How does a helical minibinder grip a surface made mostly of loops, where nonpolar side chains lie among charges and exposed backbone? That is the problem posed by this site on a cupin type-2 domain-containing protein from Gammaproteobacteria. All structures here are predictions, and the binding outcomes are computed from their interfaces rather than measured.

Target sequence: MIRFLTFTFLAVSISANAATSTDLVKSTTTWDGHKLPPYSLVQPEVTIKEIIIEPGEKLPWHQHPVINAGVLISGELTVHTEEKSLNMKAGDSLVELVNTSHYGENTGKVPAKIIVFYLSEKNQKVTVLDK

Starting binder: GEEEEMEILREAFRRAFEEGSEAGAEFLLENPTEESFNEVRFHAWMAFYDDPDFAGTAEDRRRFVRFQRALEKRWEARQ

The two are predicted to dock like this:
């Protein structure tokens, strides 16, 4: 008399986590819709700025002669041109304006912290007065 | 020159932080560095935030904002 042993296999699902990648921004235009200028550098220089804008602070009008992009880490920030405004909240990113007058304003109740990346020619000023 | 402008801006900041925002604003307007208000603000902003001697604690940034508002009020009154 042969007894059959039933062997039940419990299938264990193993989830493998992999690195993920998400574009926060990918664009050939500035946030206001202008085409980014063609890029040519002899000696590139990278600058990453942390900019803290206090509640109720309005920055002066200025320009950037170079391609620049940023991520708002905390607080609220509104970017103004003569024609348009961009309202940013924490986690938002932008491709900032090139050779176009603008200013930032914190209309919120806490400091706004934004990280901005600039790619310029060596020793080029990345922030300049209006023309 | 640029060196003279920086000396004026640093004295205006010293007065604003030690004597009060109105004193700093009065000094800067009595010693004008630029012709337009936006140019005055821009140079003051660049000098303050890029100068390690004015290292940006939250309190220092708030003092600078008060100074900028005092400057704006007095500029408008003189136009």
């Amino acid at each position: 008399m042969i007894r059959f042993l039933t062997f039940t296999f419990l299938a264990v699902s193993i989830s493998a986590n992999a690195a993920t990648s998400t574009d926060l921004v990918k664009s050939t235009t500035t946030w206001d819709g202008h085409k980014l200028p063609p890029y040519s550098l002899v000696q590139p220089e990278v600058t990453i700025k942390e900019i803290i804008i206090e509640p109720g602070e309005k920055l002066p009008w200025h320009q950037h002669p170079v391609i620049n992009a940023g991520v708002l880490i905390s607080g609220e920030l509104t970017v103004h041109t003569e024609e348009k405004s961009l309202n940013m909240k924490a986690g938002d990113s932008l491709v900032e304006l090139v050779n176009t007058s603008h200013y930032g304003e914190n209309t919120g109740k806490v400091p706004a912290k934004i990280i901005v990346f600039y790619l310029s020619e060596k020793n080029q000023k990345v922030t300049v007065l209006d023309k | 020159g640029e060196e003279e402008e920086m000396e004026i801006l640093r004295e205006a900041f010293r007065r604003a932080f030690e004597e009060g925002s109105e004193a700093g604003a009065e000094f800067l307007l009595e010693n004008p560095t630029e012709e337009s208000f936006n140019e005055v603000r821009f140079h003051a902003w660049m000098a303050f935030y890029d100068d390690p001697d004015f290292a940006g604690t939250a309190e220092d940034r708030r003092r600078f904002v008060r100074f900028q508002r005092a400057l704006e009020k007095r500029w408008e009154a003189r136009q």

The 79-residue binder faces the site with helices 3 and 5. Every mutation is in the binder, and each step is compared with the baseline, the best design so far.

## Step 1: M46A/R69E

Problem: What does M46A/R69E do to helices 3 and 5?

Solution: It is predicted to be severely deleterious. Binder M46 grazes target T127, and binder R69 grazes target P55 and G56. The variant has no reliable docked structure, so it is unclear whether shortening the methionine or reversing the charge matters more.

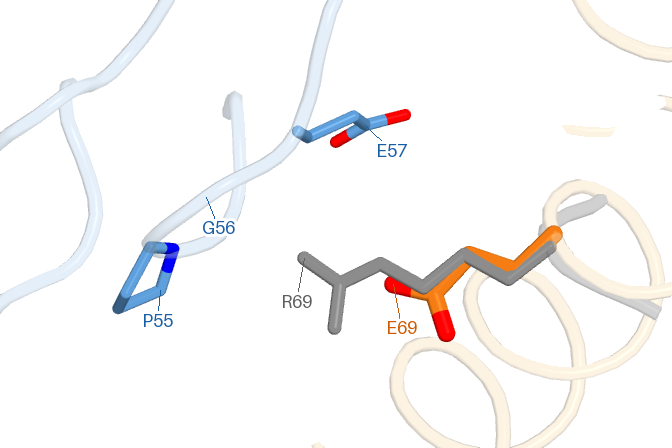
R69E near target P55, G56 and E57, with the variant laid onto the earlier pose; close-ups show old side chains in gray, new ones in orange and target residues in blue. The close-ups each come from a single predicted structure, whose polar contacts are dashed; a bond that most other predictions lack is treated as absent in the text.

## Step 2: R61Q

Problem: How does R61Q, in helix 5, compare with the baseline?

Solution: It ranks far lower. Binder R61 lies against target I52 and E54 and forms a salt bridge with E54. Glutamine is shorter and uncharged, and the variant cannot be placed with confidence, suggesting that the ion pair helps anchor this helix.

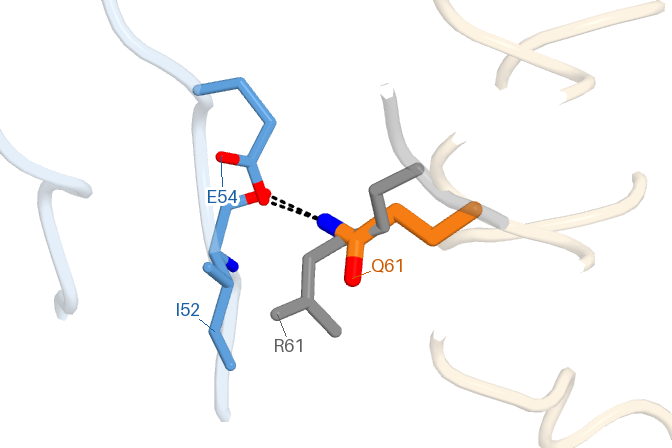
R61Q with target I52 and E54.

## Step 3: M46R/R69Y

Problem: What follows from M46R/R69Y?

Solution: A large predicted loss, with no dependable binding mode. A charge arrives where methionine brushed target T127, and a ring where arginine brushed target P55 and G56. Those faint contacts do not explain so large an effect.

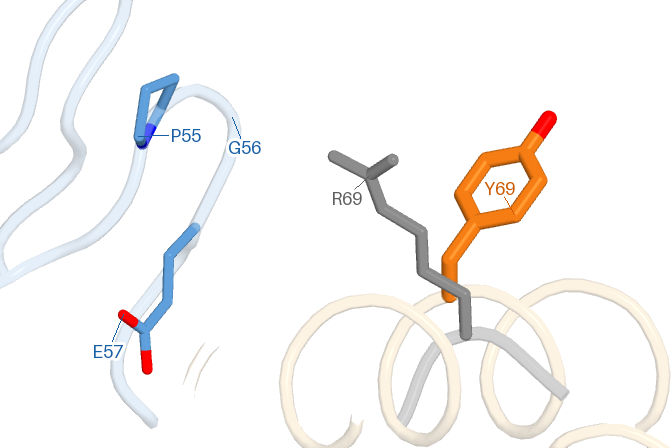
R69Y with target P55, G56 and E57.

## Step 4: N38F/F42Y

Problem: How does helix 3 respond to N38F/F42Y?

Solution: The pair is predicted to be highly damaging. Binder N38 rests against target W61 and hydrogen-bonds to its backbone, while binder F42 nestles among target P60, H62, T127, V128 and L129. Phenylalanine cannot make that hydrogen bond, and tyrosine brings a hydroxyl into a largely nonpolar contact. Either could explain why the variant's placement is uncertain.

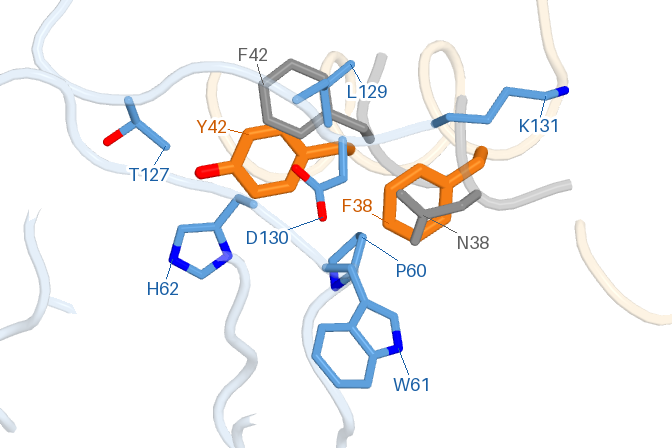
N38F/F42Y with target residues including P60, W61, H62 and L129.

## Step 5: R41L/F42E

Problem: What is the effect of R41L/F42E, also in helix 3?

Solution: It is expected to reduce affinity sharply, and no convincing complex emerges. Binder R41 touches target P60 and hydrogen-bonds to the backbone of target K58, which leucine's side chain cannot do. Glutamate puts a charge where the F42 ring was buried, probably at a cost, though the two effects cannot be separated.

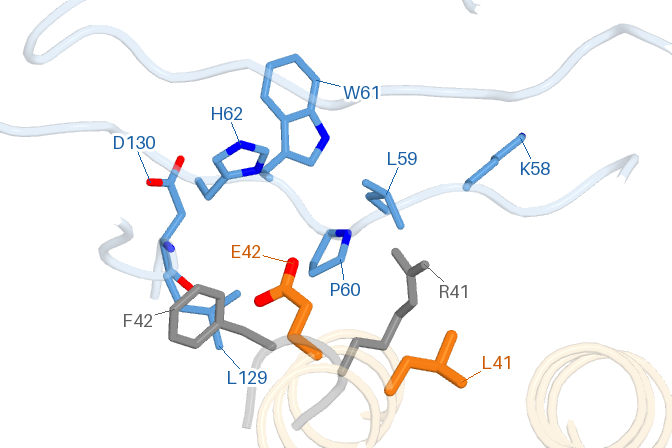
R41L/F42E with target residues including K58, P60, H62 and L129.

## Step 6: N38S

Problem: Where does N38S rank?

Solution: Far lower, with no trustworthy pose. Serine is polar too, but is probably too short to reproduce the asparagine's hydrogen bond and packing with target W61.

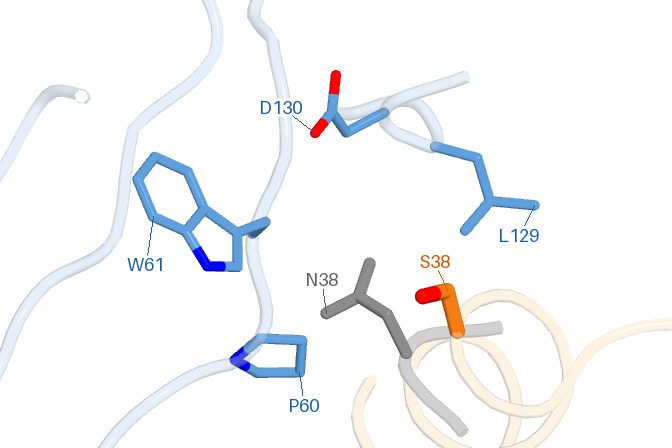
N38S with target P60, W61, L129 and D130.

## Step 7: D60N/R69K

Problem: What does D60N/R69K do to helix 5?

Solution: It is predicted to be strongly beneficial and becomes the baseline. Binder position 60 has no persistent target contact before or after, and K69 keeps no steady hold where R69 skimmed target P55 and G56. Removing a negative charge might help near acidic target E54 and E57, but the contacts offer no explanation, and neither mutation can be credited alone.

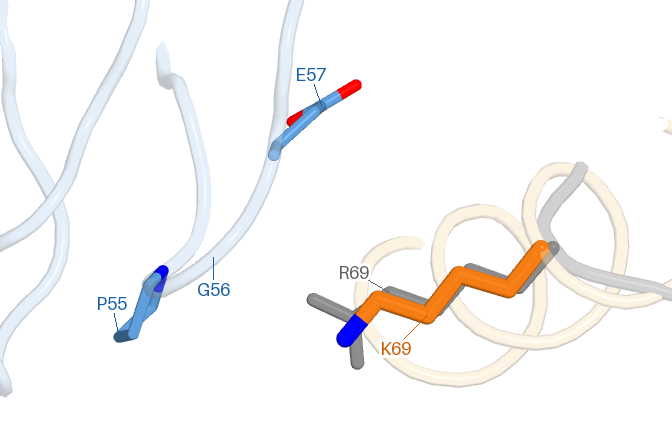
R69K with target P55, G56 and E57.

## Step 8: R61E/V65I

Problem: How does R61E/V65I fare in the same helix?

Solution: It brings a large predicted loss and an unresolved binding mode. Glutamate would face target E54 with a like charge, while isoleucine adds bulk where binder V65 meets target E54 and E57. Losing the salt bridge fits both this result and R61Q, so V65I cannot be judged separately.

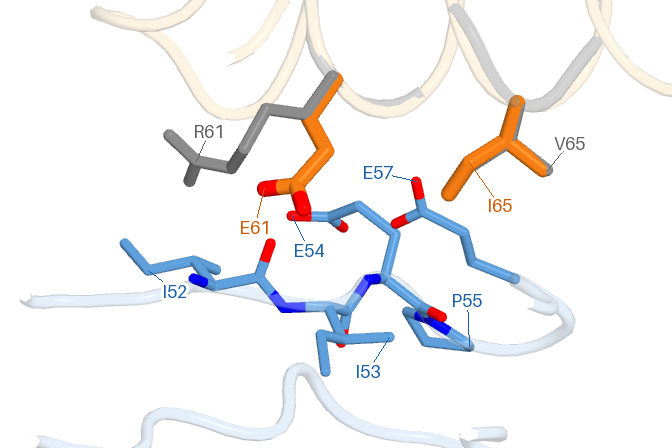
R61E/V65I near target I52, E54 and E57, with the variant laid onto the earlier pose.

## Step 9: M6E/Y49I

Problem: What happens with M6E/Y49I, in helices 1 and 3?

Solution: The variant ranks lower. Binder position 6 stays clear of the target. Binder Y49 hydrogen-bonds to target E57 and the backbone of target I52, and isoleucine loses both bonds, although binder W45 gains contact with target H62 and T127. The lost bonds may matter, or M6E may unsettle the binder's own fold.

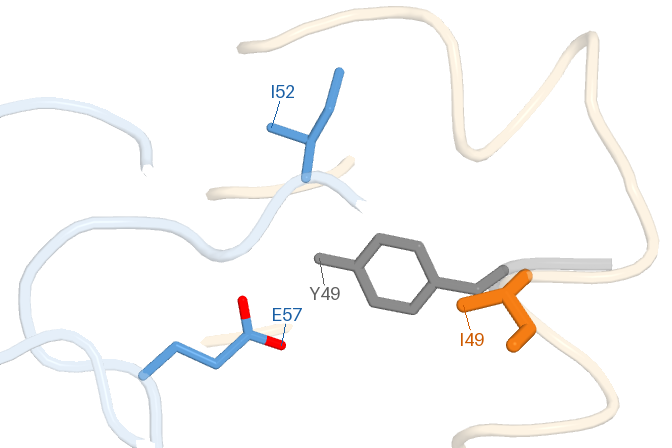
Y49I with target I52 and E57.

## Step 10: E35S

Problem: What does the loop mutation E35S do?

Solution: It is predicted to be deleterious. Neither glutamate nor serine makes lasting contact with the target, so the cause is not apparent from the interface.

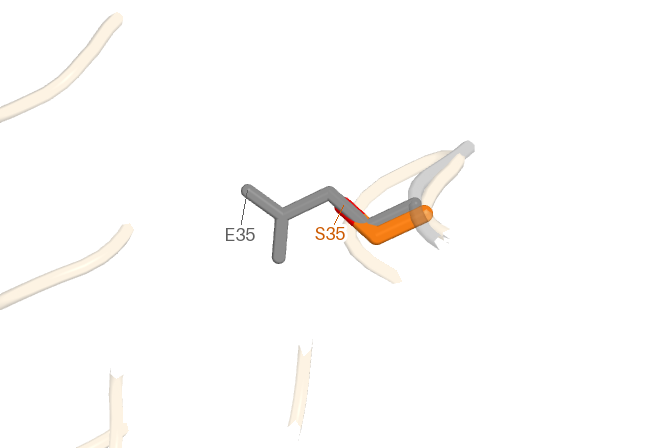
E35S, with no target residue close enough to be drawn.

## Step 11: N38M/F42V

Problem: How does N38M/F42V compare in helix 3?

Solution: It is expected to reduce affinity greatly, and the docking becomes unreliable. Methionine lacks the amide that bonds to target W61, and valine offers much less surface than phenylalanine to the patch around target P60 and L129. Both changes may contribute.

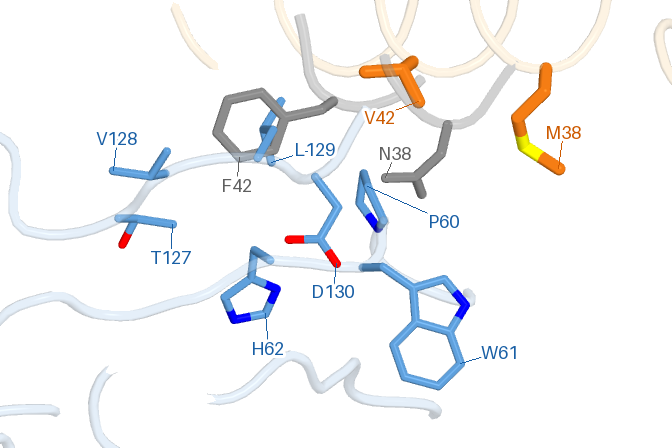
N38M/F42V with target residues including P60, W61, H62 and L129.

## Step 12: F42A

Problem: What is the outcome of F42A alone?

Solution: It is predicted to be very damaging. Alanine still touches target P60 and L129 but no longer reaches H62, T127 or V128. Binder E39, R41 and M46 lose their packing against target L129, P60 and T127, respectively, and new contacts with target G56, D130 and K131 do not compensate. The ring appears to both fill this patch and position its neighbors.

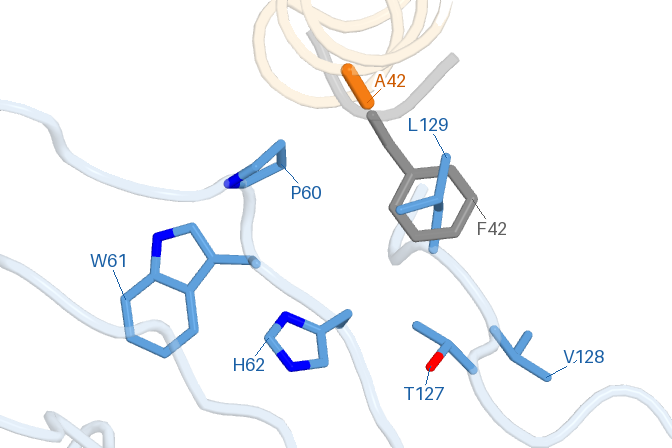
F42A with target P60, W61, H62, T127, V128 and L129.

## Step 13: E34G

Problem: What does the loop mutation E34G do?

Solution: It is predicted to be advantageous and is carried forward. Neither residue holds a contact with the target, and binder Y49 even loses its hydrogen bond to the backbone of target I52. Glycine may ease the loop leading into helix 3, but the contacts do not account for the gain.

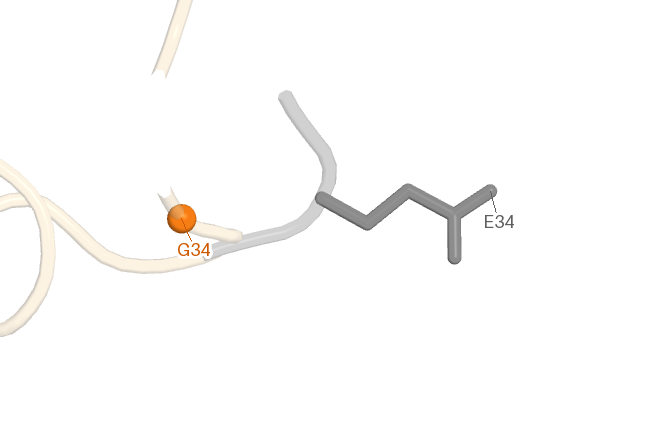
E34G, with the old binder laid onto the new pose and no target residue close enough to be drawn.

## Step 14: F42L/K69D

Problem: How does F42L/K69D fare across helices 3 and 5?

Solution: It ranks much lower. Leucine keeps target P60, H62 and L129 but misses T127 and V128, and aspartate loses lysine's glancing touch on target G56. Binder W45 gains target I51 and binder Y49 regains its bond to target I52, without rescuing the design. An underfilled patch would agree with F42A, though K69D may share the cost.

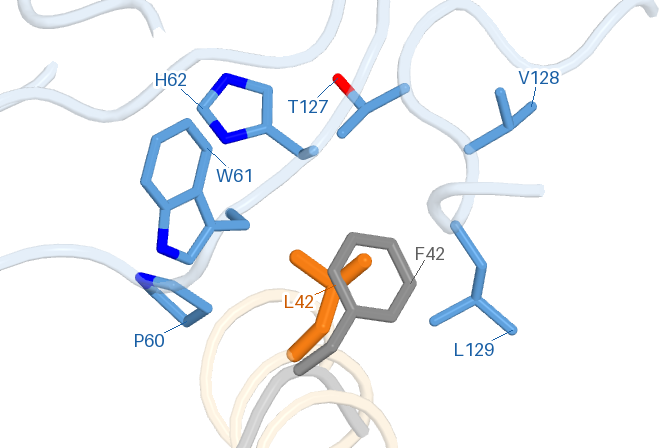
F42L with target P60, W61, H62, T127, V128 and L129.

## Step 15: R41Y/Y49I

Problem: What results from R41Y/Y49I in helix 3?

Solution: The pair is expected to enhance affinity and becomes the baseline. Binder Y41 keeps the hydrogen bond to the backbone of target K58 and the contact with P60, and adds L59. Binder W45 also gains target T127. By now binder Y49 only grazes target I52, so there may be less to lose than in step 9; I49 grazes target I51 instead. Broader packing by the new ring is a plausible cause, but neither mutation is isolated.

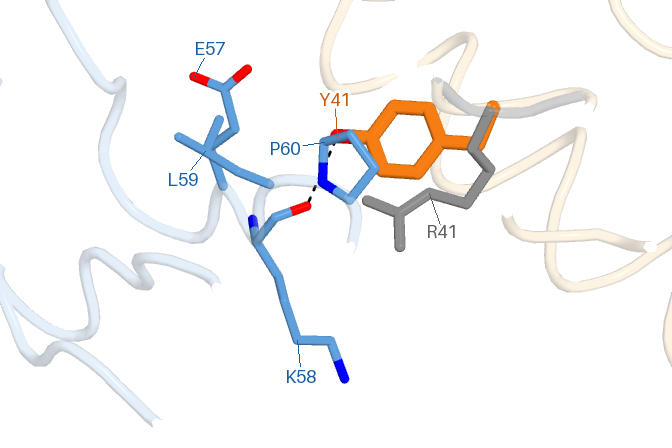
R41Y with target E57, K58, L59 and P60.

## Step 16: Y41F

Problem: What is the effect of removing a hydroxyl with Y41F?

Solution: It is predicted to be neutral, and the baseline keeps tyrosine. Phenylalanine loses the hydrogen bond to target K58 but still lies against target L59 and P60, suggesting that the ring matters more than the bond.

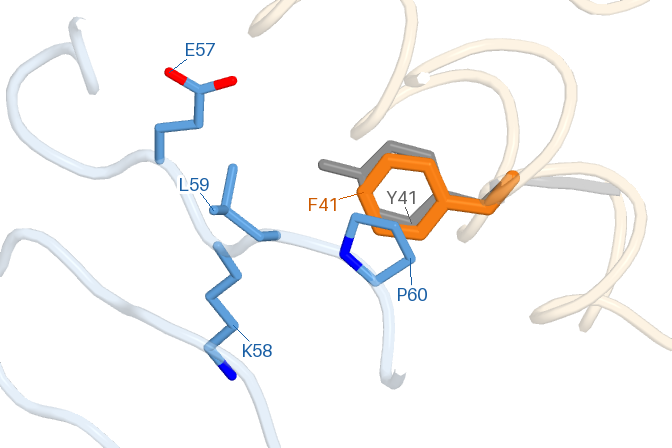
Y41F with target E57, K58, L59 and P60.

## Step 17: W45L

Problem: How does helix 3 respond to W45L?

Solution: With a large predicted loss. Binder W45 spans target L59, P60, H62 and T127, whereas leucine reaches only P60. Binder N38 also loses a hydrogen bond to target D130, and new contacts from binder N38 to target P60 and binder H43 to target L129 are not enough. The broad indole seems necessary to bridge the target's two loop segments.

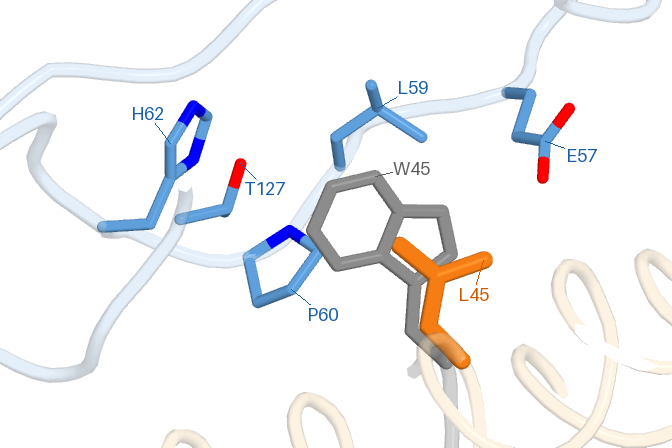
W45L with target E57, L59, P60, H62 and T127.

## What the predictions favor

The best design comes from step 15 and carries E34G/R41Y/Y49I/D60N/R69K. It ranks far higher than the start, and its interface is predicted with confidence.

Final binder: GEEEEMEILREAFRRAFEEGSEAGAEFLLENPTGESFNEVYFHAWMAFIDDPDFAGTAENRRRFVRFQKALEKRWEARQ

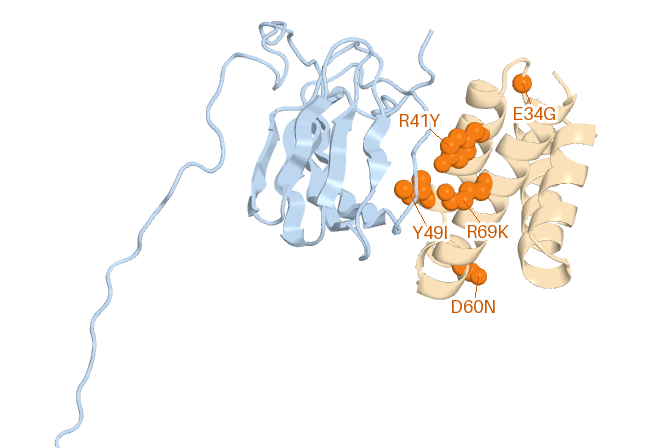
The final complex, with the target in pale blue, the binder in pale orange and side chains that differ from the start as orange spheres.

The predictions favor an aromatic face on helix 3. Binder F42 fills the patch formed by target P60, H62 and T127 to L129, W45 spreads from target L59 to T127, and either tyrosine or phenylalanine at binder position 41 covers target L59 and P60.

Around this core, they favor two polar anchors: binder N38, hydrogen-bonded to target D130 and the backbone of W61, and binder R61, paired with target E54. Binder E39, M46 and V65 add packing at the edges. Away from the interface, the loop does better with glycine at 34 and with glutamate kept at 35. The N60/K69 pair is also favored, and contacts explain none of these three preferences.

The changes to avoid are shrinking F42 or W45, shortening N38 and removing the positive charge at binder position 61. Polar replacements at 42 and acidic ones at 69 also look unfavorable, though they appear only alongside other mutations.